The target is a bacterial cupin domain-containing protein.

Target sequence: MQDSFIKLTDFDKSAIYLTDYSGFSEWERHPAGDELVHVIEGETTLVLLNDGIESKNKLLSGEFLVVPQGVWHRFESPKGLKVLTITPPPTEHSIIKPG

Starting minibinder sequence: NGKPLTPEVAERWARILNAKAAEAREAGDEEKTDALLILLGAVRYKARYGSLPPRLARHVDEAVRFLKENGIDMDEPHEYLQ

Computed backbone of the complex, before any changes:
Amino acid sequence: MQDSFIKLTDFDKSAIYLTDYSGFSEWERHPAGDELVHVIEGETTLVLLNDGIESKNKLLSGEFLVVPQGVWHRFESPKGLKVLTITPPPTEHSIIKPG
Amino acid sequence: NGKPLTPEVAERWARILNAKAAEAREAGDEEKTDALLILLGAVRYKARYGSLPPRLARHVDEAVRFLKENGIDMDEPHEYLQ
């Protein structure tokens, strides 16, 4: 749907992914556990949604943030992003802002 | 009834809308950015589900009107979102 995600390996109850992405993503959440988001190249604003309140978190190359279990989030990456994630399946999606 | 939104047309409009939203964000124009992101979401939604929920369709109509008043003509993609 977006640029391709490449599963690098299983990691405990999660998997490690690498992908290139640009643009403004859909909303996602991972009800089974926390997600690590680690920017390898480029930048993103990672927007987390807690009780209807947006938290905008700018991440530059080399930085990371943990998305807590069940928290809706989206990537705003118009300038481009190469990102590594450790993500527990399944992923829930919403095109429309949740809540 | 609007024009059929094929996967190829949807990808084309999504790319254009992403680029325009990036330009608006770079210019600091959050109202234009938000309107363009509504259209981007609507293109993605209709491409995936075949139609728009009524609330989203109303937001699309409002966004198209706002963008036109502000120099961005989105009448063409609007035809695919009817």

Every structure and outcome here comes from computer prediction, and none has been measured in an assay.

In the first trial, does Leu37 to His strengthen predicted binding? This leucine, in the binder's second helix, rests against target Phe24.

No, predicted binding gets much weaker, and the starting design remains the baseline, the best so far. The variant cannot be placed reliably on the target. Histidine is more polar than leucine and probably covers the phenyl ring poorly.

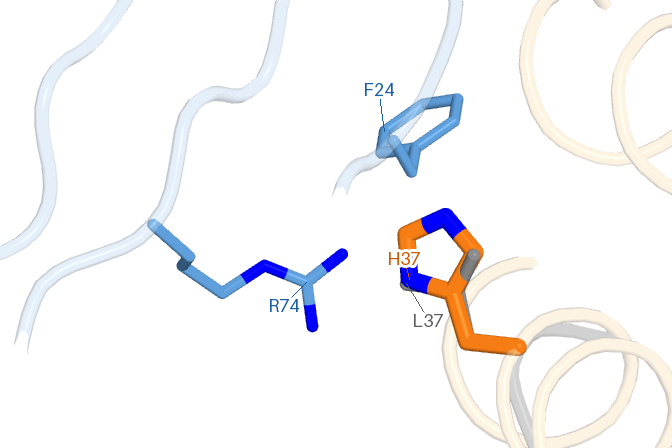
Leu37 to His, overlaid on the earlier pose near target Phe24 and Arg74, with the old side chain gray, the new one orange and the target blue. In every panel, a dashed line is a polar contact in that particular model; the text goes by what most predictions agree on, which may be fewer bonds.

Do Glu26 to Gln, Gly41 to Tyr and Arg48 to Tyr together disrupt the modelled association? Binder Glu26 grazes target Lys79, Gly41 grazes target Ile95, and Arg48 lies against Ile95 while forming a salt bridge with the target's own Glu26.

Yes, it is severely disrupted, with no dependable binding arrangement. Crowding by tyrosine or loss of the salt bridge could be responsible, but the substitutions cannot be judged separately.

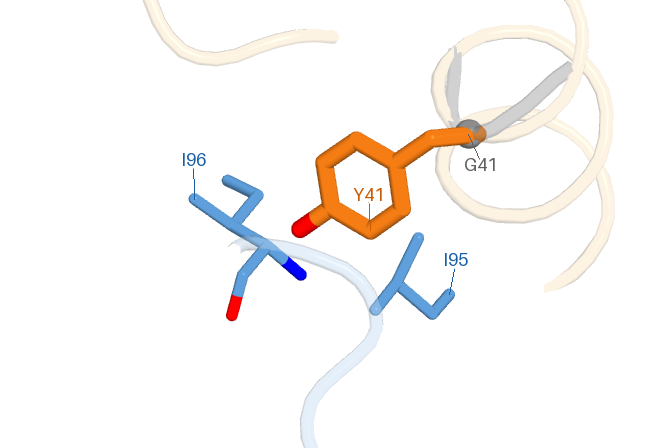
Gly41 to Tyr, overlaid on the earlier pose near target Ile95 and Ile96.

Is predicted binding preserved in the Leu37 to Glu variant, which alters the side chain touching target Phe24?

No, it is greatly reduced, and the binder's position becomes uncertain. Burying a carboxylate against an aromatic ring probably costs hydration and returns little.

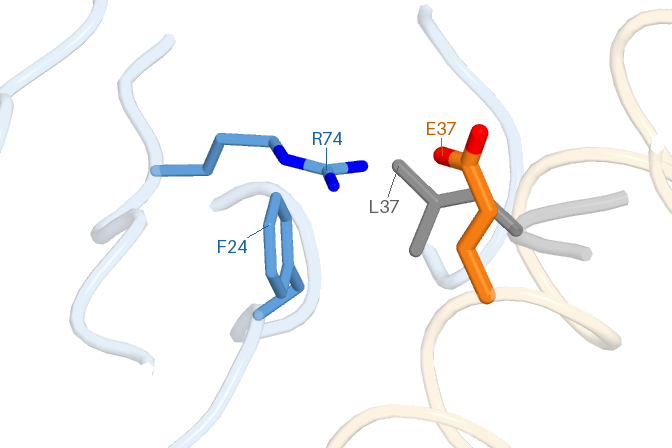
Leu37 to Glu, with target Phe24 and Arg74.

Does the Gly41 to Ala variant gain or lose predicted affinity? The glycine, in the second helix, only brushes target Ile95.

It gains a great deal in the prediction and becomes the baseline. Ala41 now packs against Ile95. Its methyl group probably fills a small gap, and alanine also favors a helix more than glycine does.

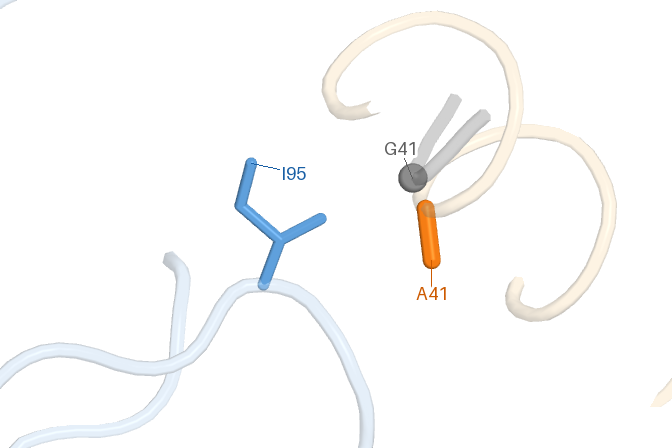
Gly41 to Ala, with target Ile95.

With Arg25 to Trp, is the binder predicted to become less sticky? This first-helix arginine forms a salt bridge with target Glu76 but sits near the like charges of target Lys56 and Arg74.

Yes, it is modelled as far less sticky. Trp25 contacts target Phe24, Glu76 and Pro78 and hydrogen-bonds to Glu76, while binder Ala22 loses touch with Pro78. In this setting, the ring's contacts apparently fail to repay the lost salt bridge and packing.

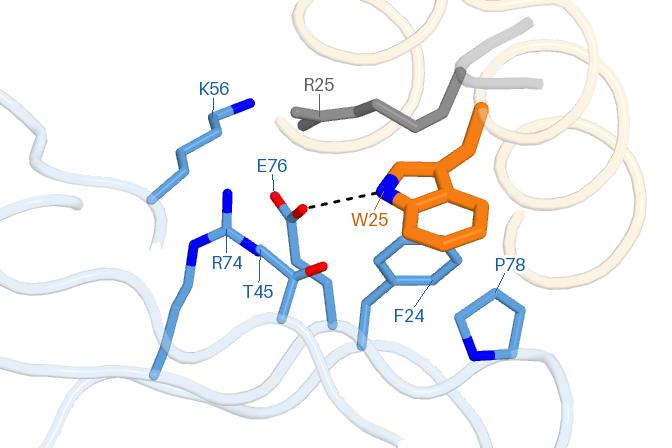
Arg25 to Trp, with target Phe24, Lys56, Arg74, Glu76 and Pro78.

Do Ala14 to Trp, Ala21 to Asp and Arg44 to Met strengthen predicted binding? In the first helix, Ala14 has no steady target contact and Ala21 touches target Phe24. In the second, Arg44 hydrogen-bonds to the Phe24 backbone and leans on target Ile95.

No, predicted binding is far weaker, and no convincing complex emerges. Aspartate puts charge beside the ring and methionine cannot make arginine's hydrogen bond, though neither effect is isolated.

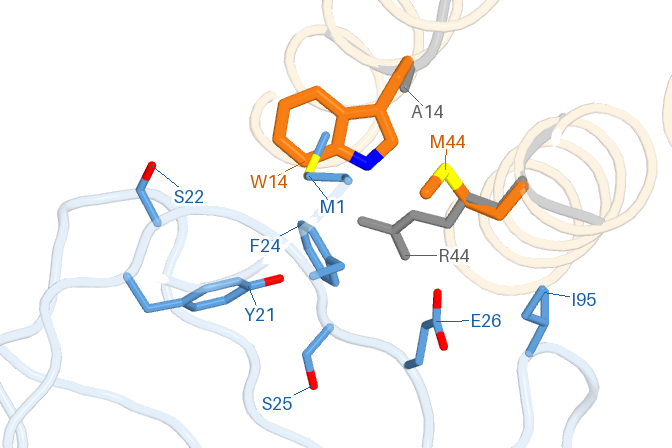
Arg44 to Met and Ala14 to Trp, overlaid on the earlier pose near target Met1, Phe24, Glu26 and Ile95.

Does pairing Arg25 to Trp with Glu26 to Asp disrupt the modelled association? Arg25 bridges to target Glu76, while binder Glu26 has no lasting contact in this baseline.

Yes, it is strongly disrupted. Trp25 again meets target Phe24 and Pro78 and hydrogen-bonds to Glu76, but Asp26 only skims target Lys79. Shortening the neighboring acid does not rescue tryptophan here.

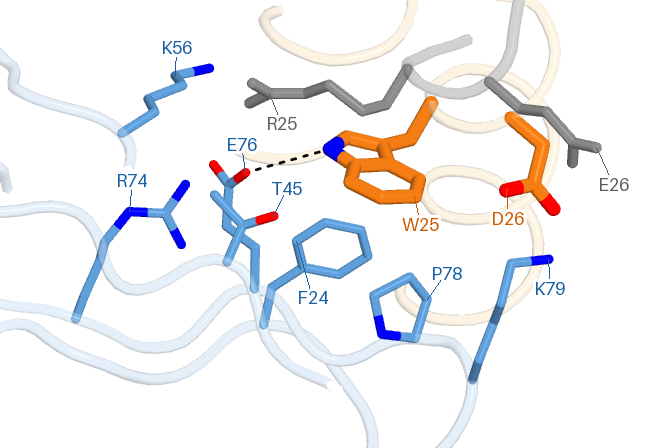
Arg25 to Trp and Glu26 to Asp, with target Phe24, Glu76, Pro78 and Lys79.

Is predicted binding preserved with Leu37 to Gln, at the contact with target Phe24?

No, it falls sharply, leaving no trustworthy pose. Glutamine is uncharged, so together with histidine and glutamate it suggests that polarity itself suits this position badly.

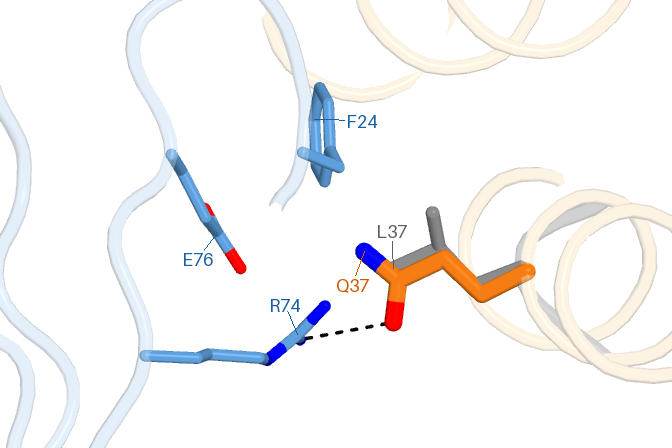
Leu37 to Gln, with target Phe24, Arg74 and Glu76.

Does a variant with Ala22 to Arg, Leu37 to Gln and Arg48 to Gln gain or lose predicted affinity? Ala22 touches target Pro78, Leu37 touches target Phe24, and Arg48 engages target Glu26 and Ile95.

It loses heavily in the prediction and finds no settled position. Gln37 does this by itself, so little can be learned about the other two substitutions.

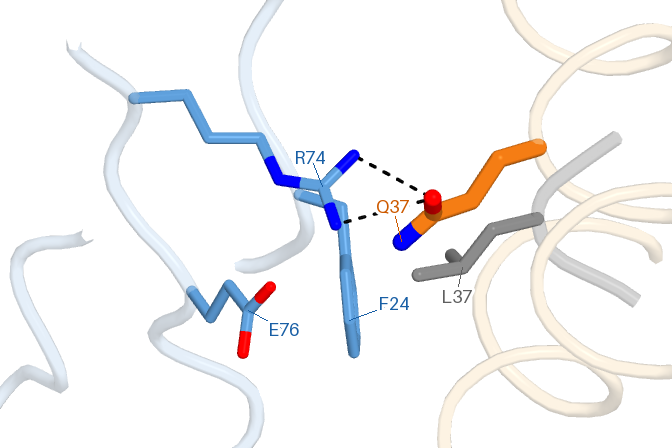
Leu37 to Gln in the combined variant, with target Phe24, Arg74 and Glu76.

With Ala21 to Val and Ala41 to Lys, is the binder predicted to become less sticky? These alanines sit against target Phe24 and Ile95, respectively.

Yes, far less sticky by prediction, with its placement unresolved. Branched valine or long, charged lysine may overfill a space that suits a methyl group, and either could account for the loss.

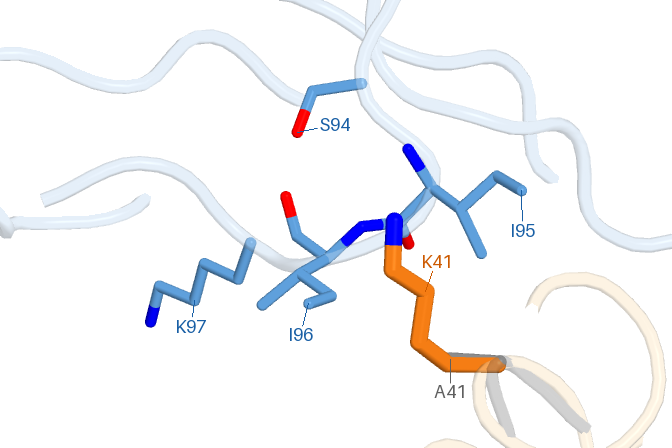
Ala41 to Lys, overlaid on the earlier pose near target Ser94, Ile95, Ile96 and Lys97.

Do Ala22 to Tyr, Arg25 to His and Tyr45 to Val strengthen predicted binding? Ala22 meets target Pro78, Arg25 pairs with target Glu76, and Tyr45, in the second helix, covers target Ile95 and Ile96.

No, predicted binding weakens greatly, and the complex is too uncertain to interpret. Added bulk near the proline, a lost salt bridge and less cover for the isoleucines are all possible causes.

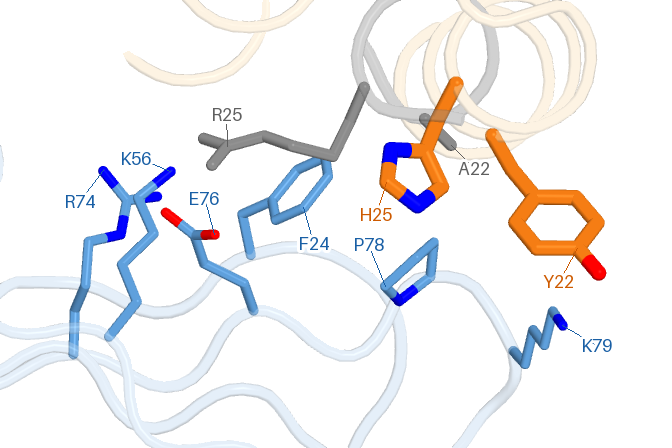
Ala22 to Tyr and Arg25 to His, with target Phe24, Glu76, Pro78 and Lys79.

Does Asn18 to Glu disrupt the modelled association? This first-helix asparagine hydrogen-bonds to the backbone of target Phe24.

No, it is essentially unaffected, and the baseline stays as it is. Glu18 keeps a backbone hydrogen bond and packs against target Gly23 and Phe24. Binder Ala22 also reaches Phe24, and Arg25 settles against target Lys56, but these extra contacts bring no clear benefit.

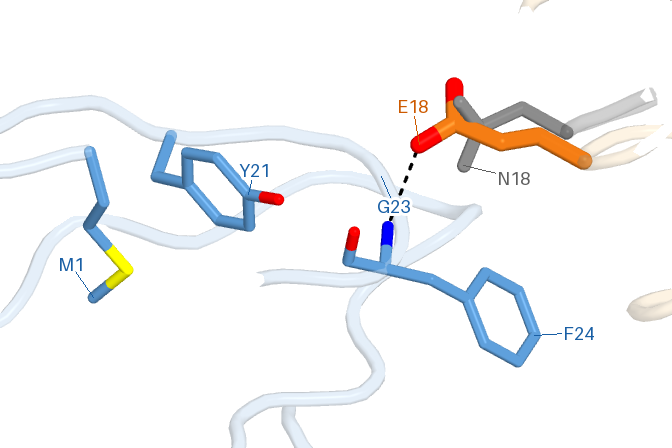
Asn18 to Glu, with target Met1, Tyr21, Gly23 and Phe24.

Is predicted binding preserved with Ala14 to Lys, Asn18 to Glu and Glu26 to Asp? Of these first-helix residues, only Asn18 steadily touches the target, at the Phe24 backbone.

It is preserved and improved, and all three substitutions enter the baseline. The contacts seen with Glu18 alone return, and binder Arg44 now packs against target Glu26. Neither Lys14 nor Asp26 holds a target contact, so the interface does not readily explain the gain. Lys14 might steady the helix by pairing with Glu18 one turn away.

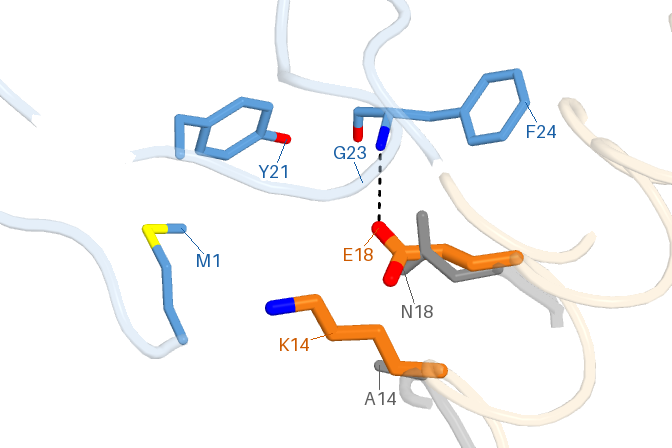
Asn18 to Glu and Ala14 to Lys, with target Met1, Tyr21, Gly23 and Phe24.

Does combining Arg25 to Trp with Leu37 to Ile gain or lose predicted affinity? Arg25 now lies against target Lys56, near Arg74, and bridges to Glu76, while Leu37 still touches target Phe24.

It gains predicted affinity, and both substitutions are carried forward. Trp25 spreads over target Phe24, Glu43, Glu76, Pro78 and Lys79, hydrogen-bonding to Glu76. Ile37 keeps Phe24 and adds target Arg74 and Glu76. Binder Asp26 and Asp34 form salt bridges with target Lys79 and Lys56, respectively, although Asp34 also nears the like charge of Glu76 and binder Glu18 loses its contacts with Gly23 and Phe24. Since tryptophan fares badly in earlier trials, its value seems to depend on its surroundings, perhaps Ile37 or the preceding substitutions.

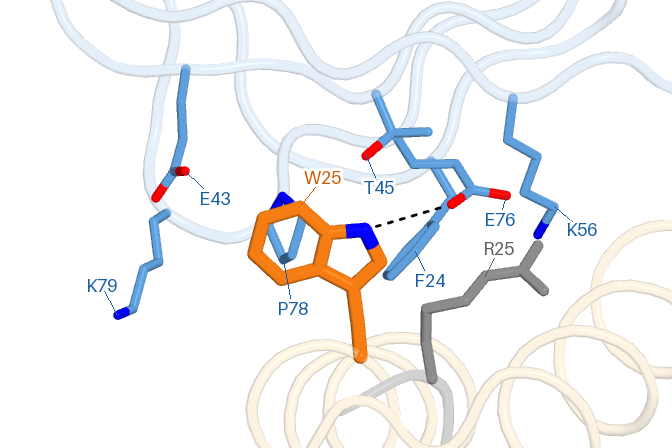
Arg25 to Trp, with target Phe24, Glu43, Lys56, Glu76, Pro78 and Lys79.

With Ile37 to Met, Ala41 to Leu and Arg48 to Met, is the binder predicted to become less sticky? Ile37 contacts target Phe24, Arg74 and Glu76. Ala41 now only grazes target Ile95, and Arg48 rests on it.

Yes, it is modelled as much less sticky and has no reliable pose. All the new side chains are nonpolar, so hydrophobicity alone is evidently not enough. Shape may matter, though no single substitution can be blamed.

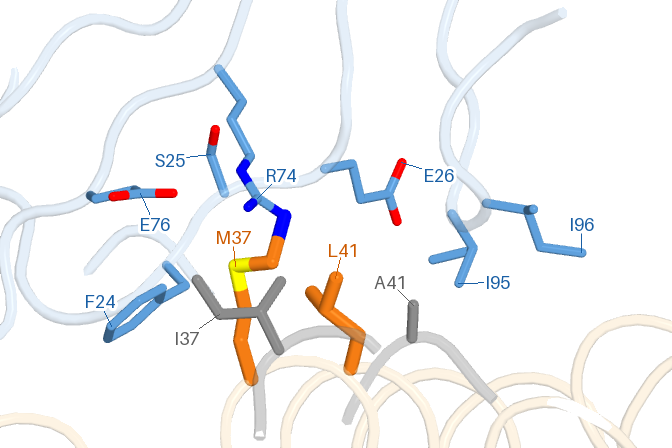
Ile37 to Met and Ala41 to Leu, with target Phe24, Arg74, Glu76, Ile95 and Ile96.

Does His59 to Pro strengthen predicted binding? This third-helix histidine makes no steady contact with the target.

Yes, predicted binding strengthens, and Pro59 is kept. The proline makes no steady contact either, but binder Ala41 and Arg55 now pack against target Ile96, and Arg55 hydrogen-bonds to the backbone of target Lys97. Proline restricts the backbone and may reposition the third helix toward this loop.

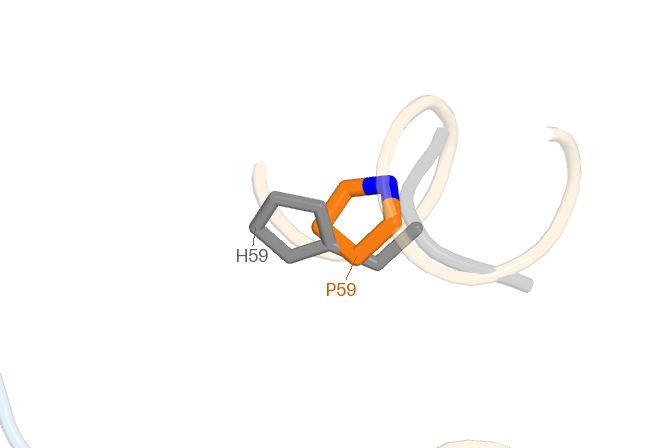
His59 to Pro, with no target residue close enough to be drawn.

This variant is the best overall and is predicted to bind far better than the starting design, with a confidently modelled interface. It carries Lys14, Glu18, Trp25, Asp26, Ile37, Ala41 and Pro59.

Final sequence: NGKPLTPEVAERWKRILEAKAAEAWDAGDEEKTDALIILLAAVRYKARYGSLPPRLARPVDEAVRFLKENGIDMDEPHEYLQ

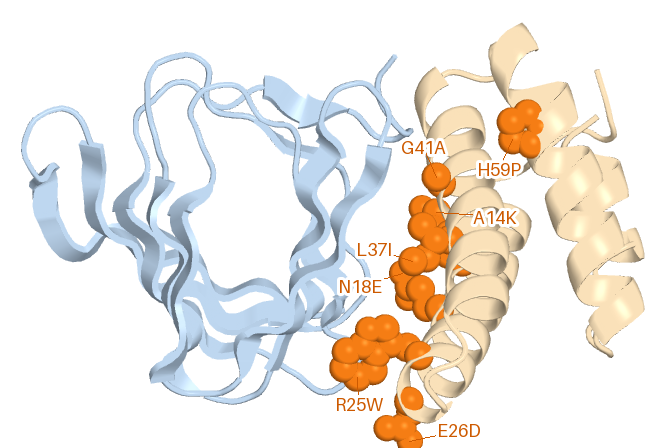
The whole final complex, with the target pale blue, the binder pale orange and side chains that differ from the start as orange spheres.

The predictions favor a binder that covers two nonpolar patches on this target. Around target Phe24 and Pro78, they favor small residues at binder positions 21 and 22, leucine or isoleucine at 37, and an Arg44 hydrogen bond to the Phe24 backbone. Trp25 fits here in the design that also has Ile37, with binder Asp26 and Asp34 pairing with target Lys79 and Lys56. At target Ile95 and Ile96, they favor alanine at binder position 41, surrounded by Tyr45, Arg48, Arg55 and Leu56, with Pro59 helping indirectly.

The clearest things to avoid are a polar side chain at binder position 37 and Trp25 without a supporting context. Larger residues at 21, 22 or 41, and replacements for Arg44, Tyr45 or Arg48, also accompany large predicted losses, but only in combinations, so those cautions are less certain.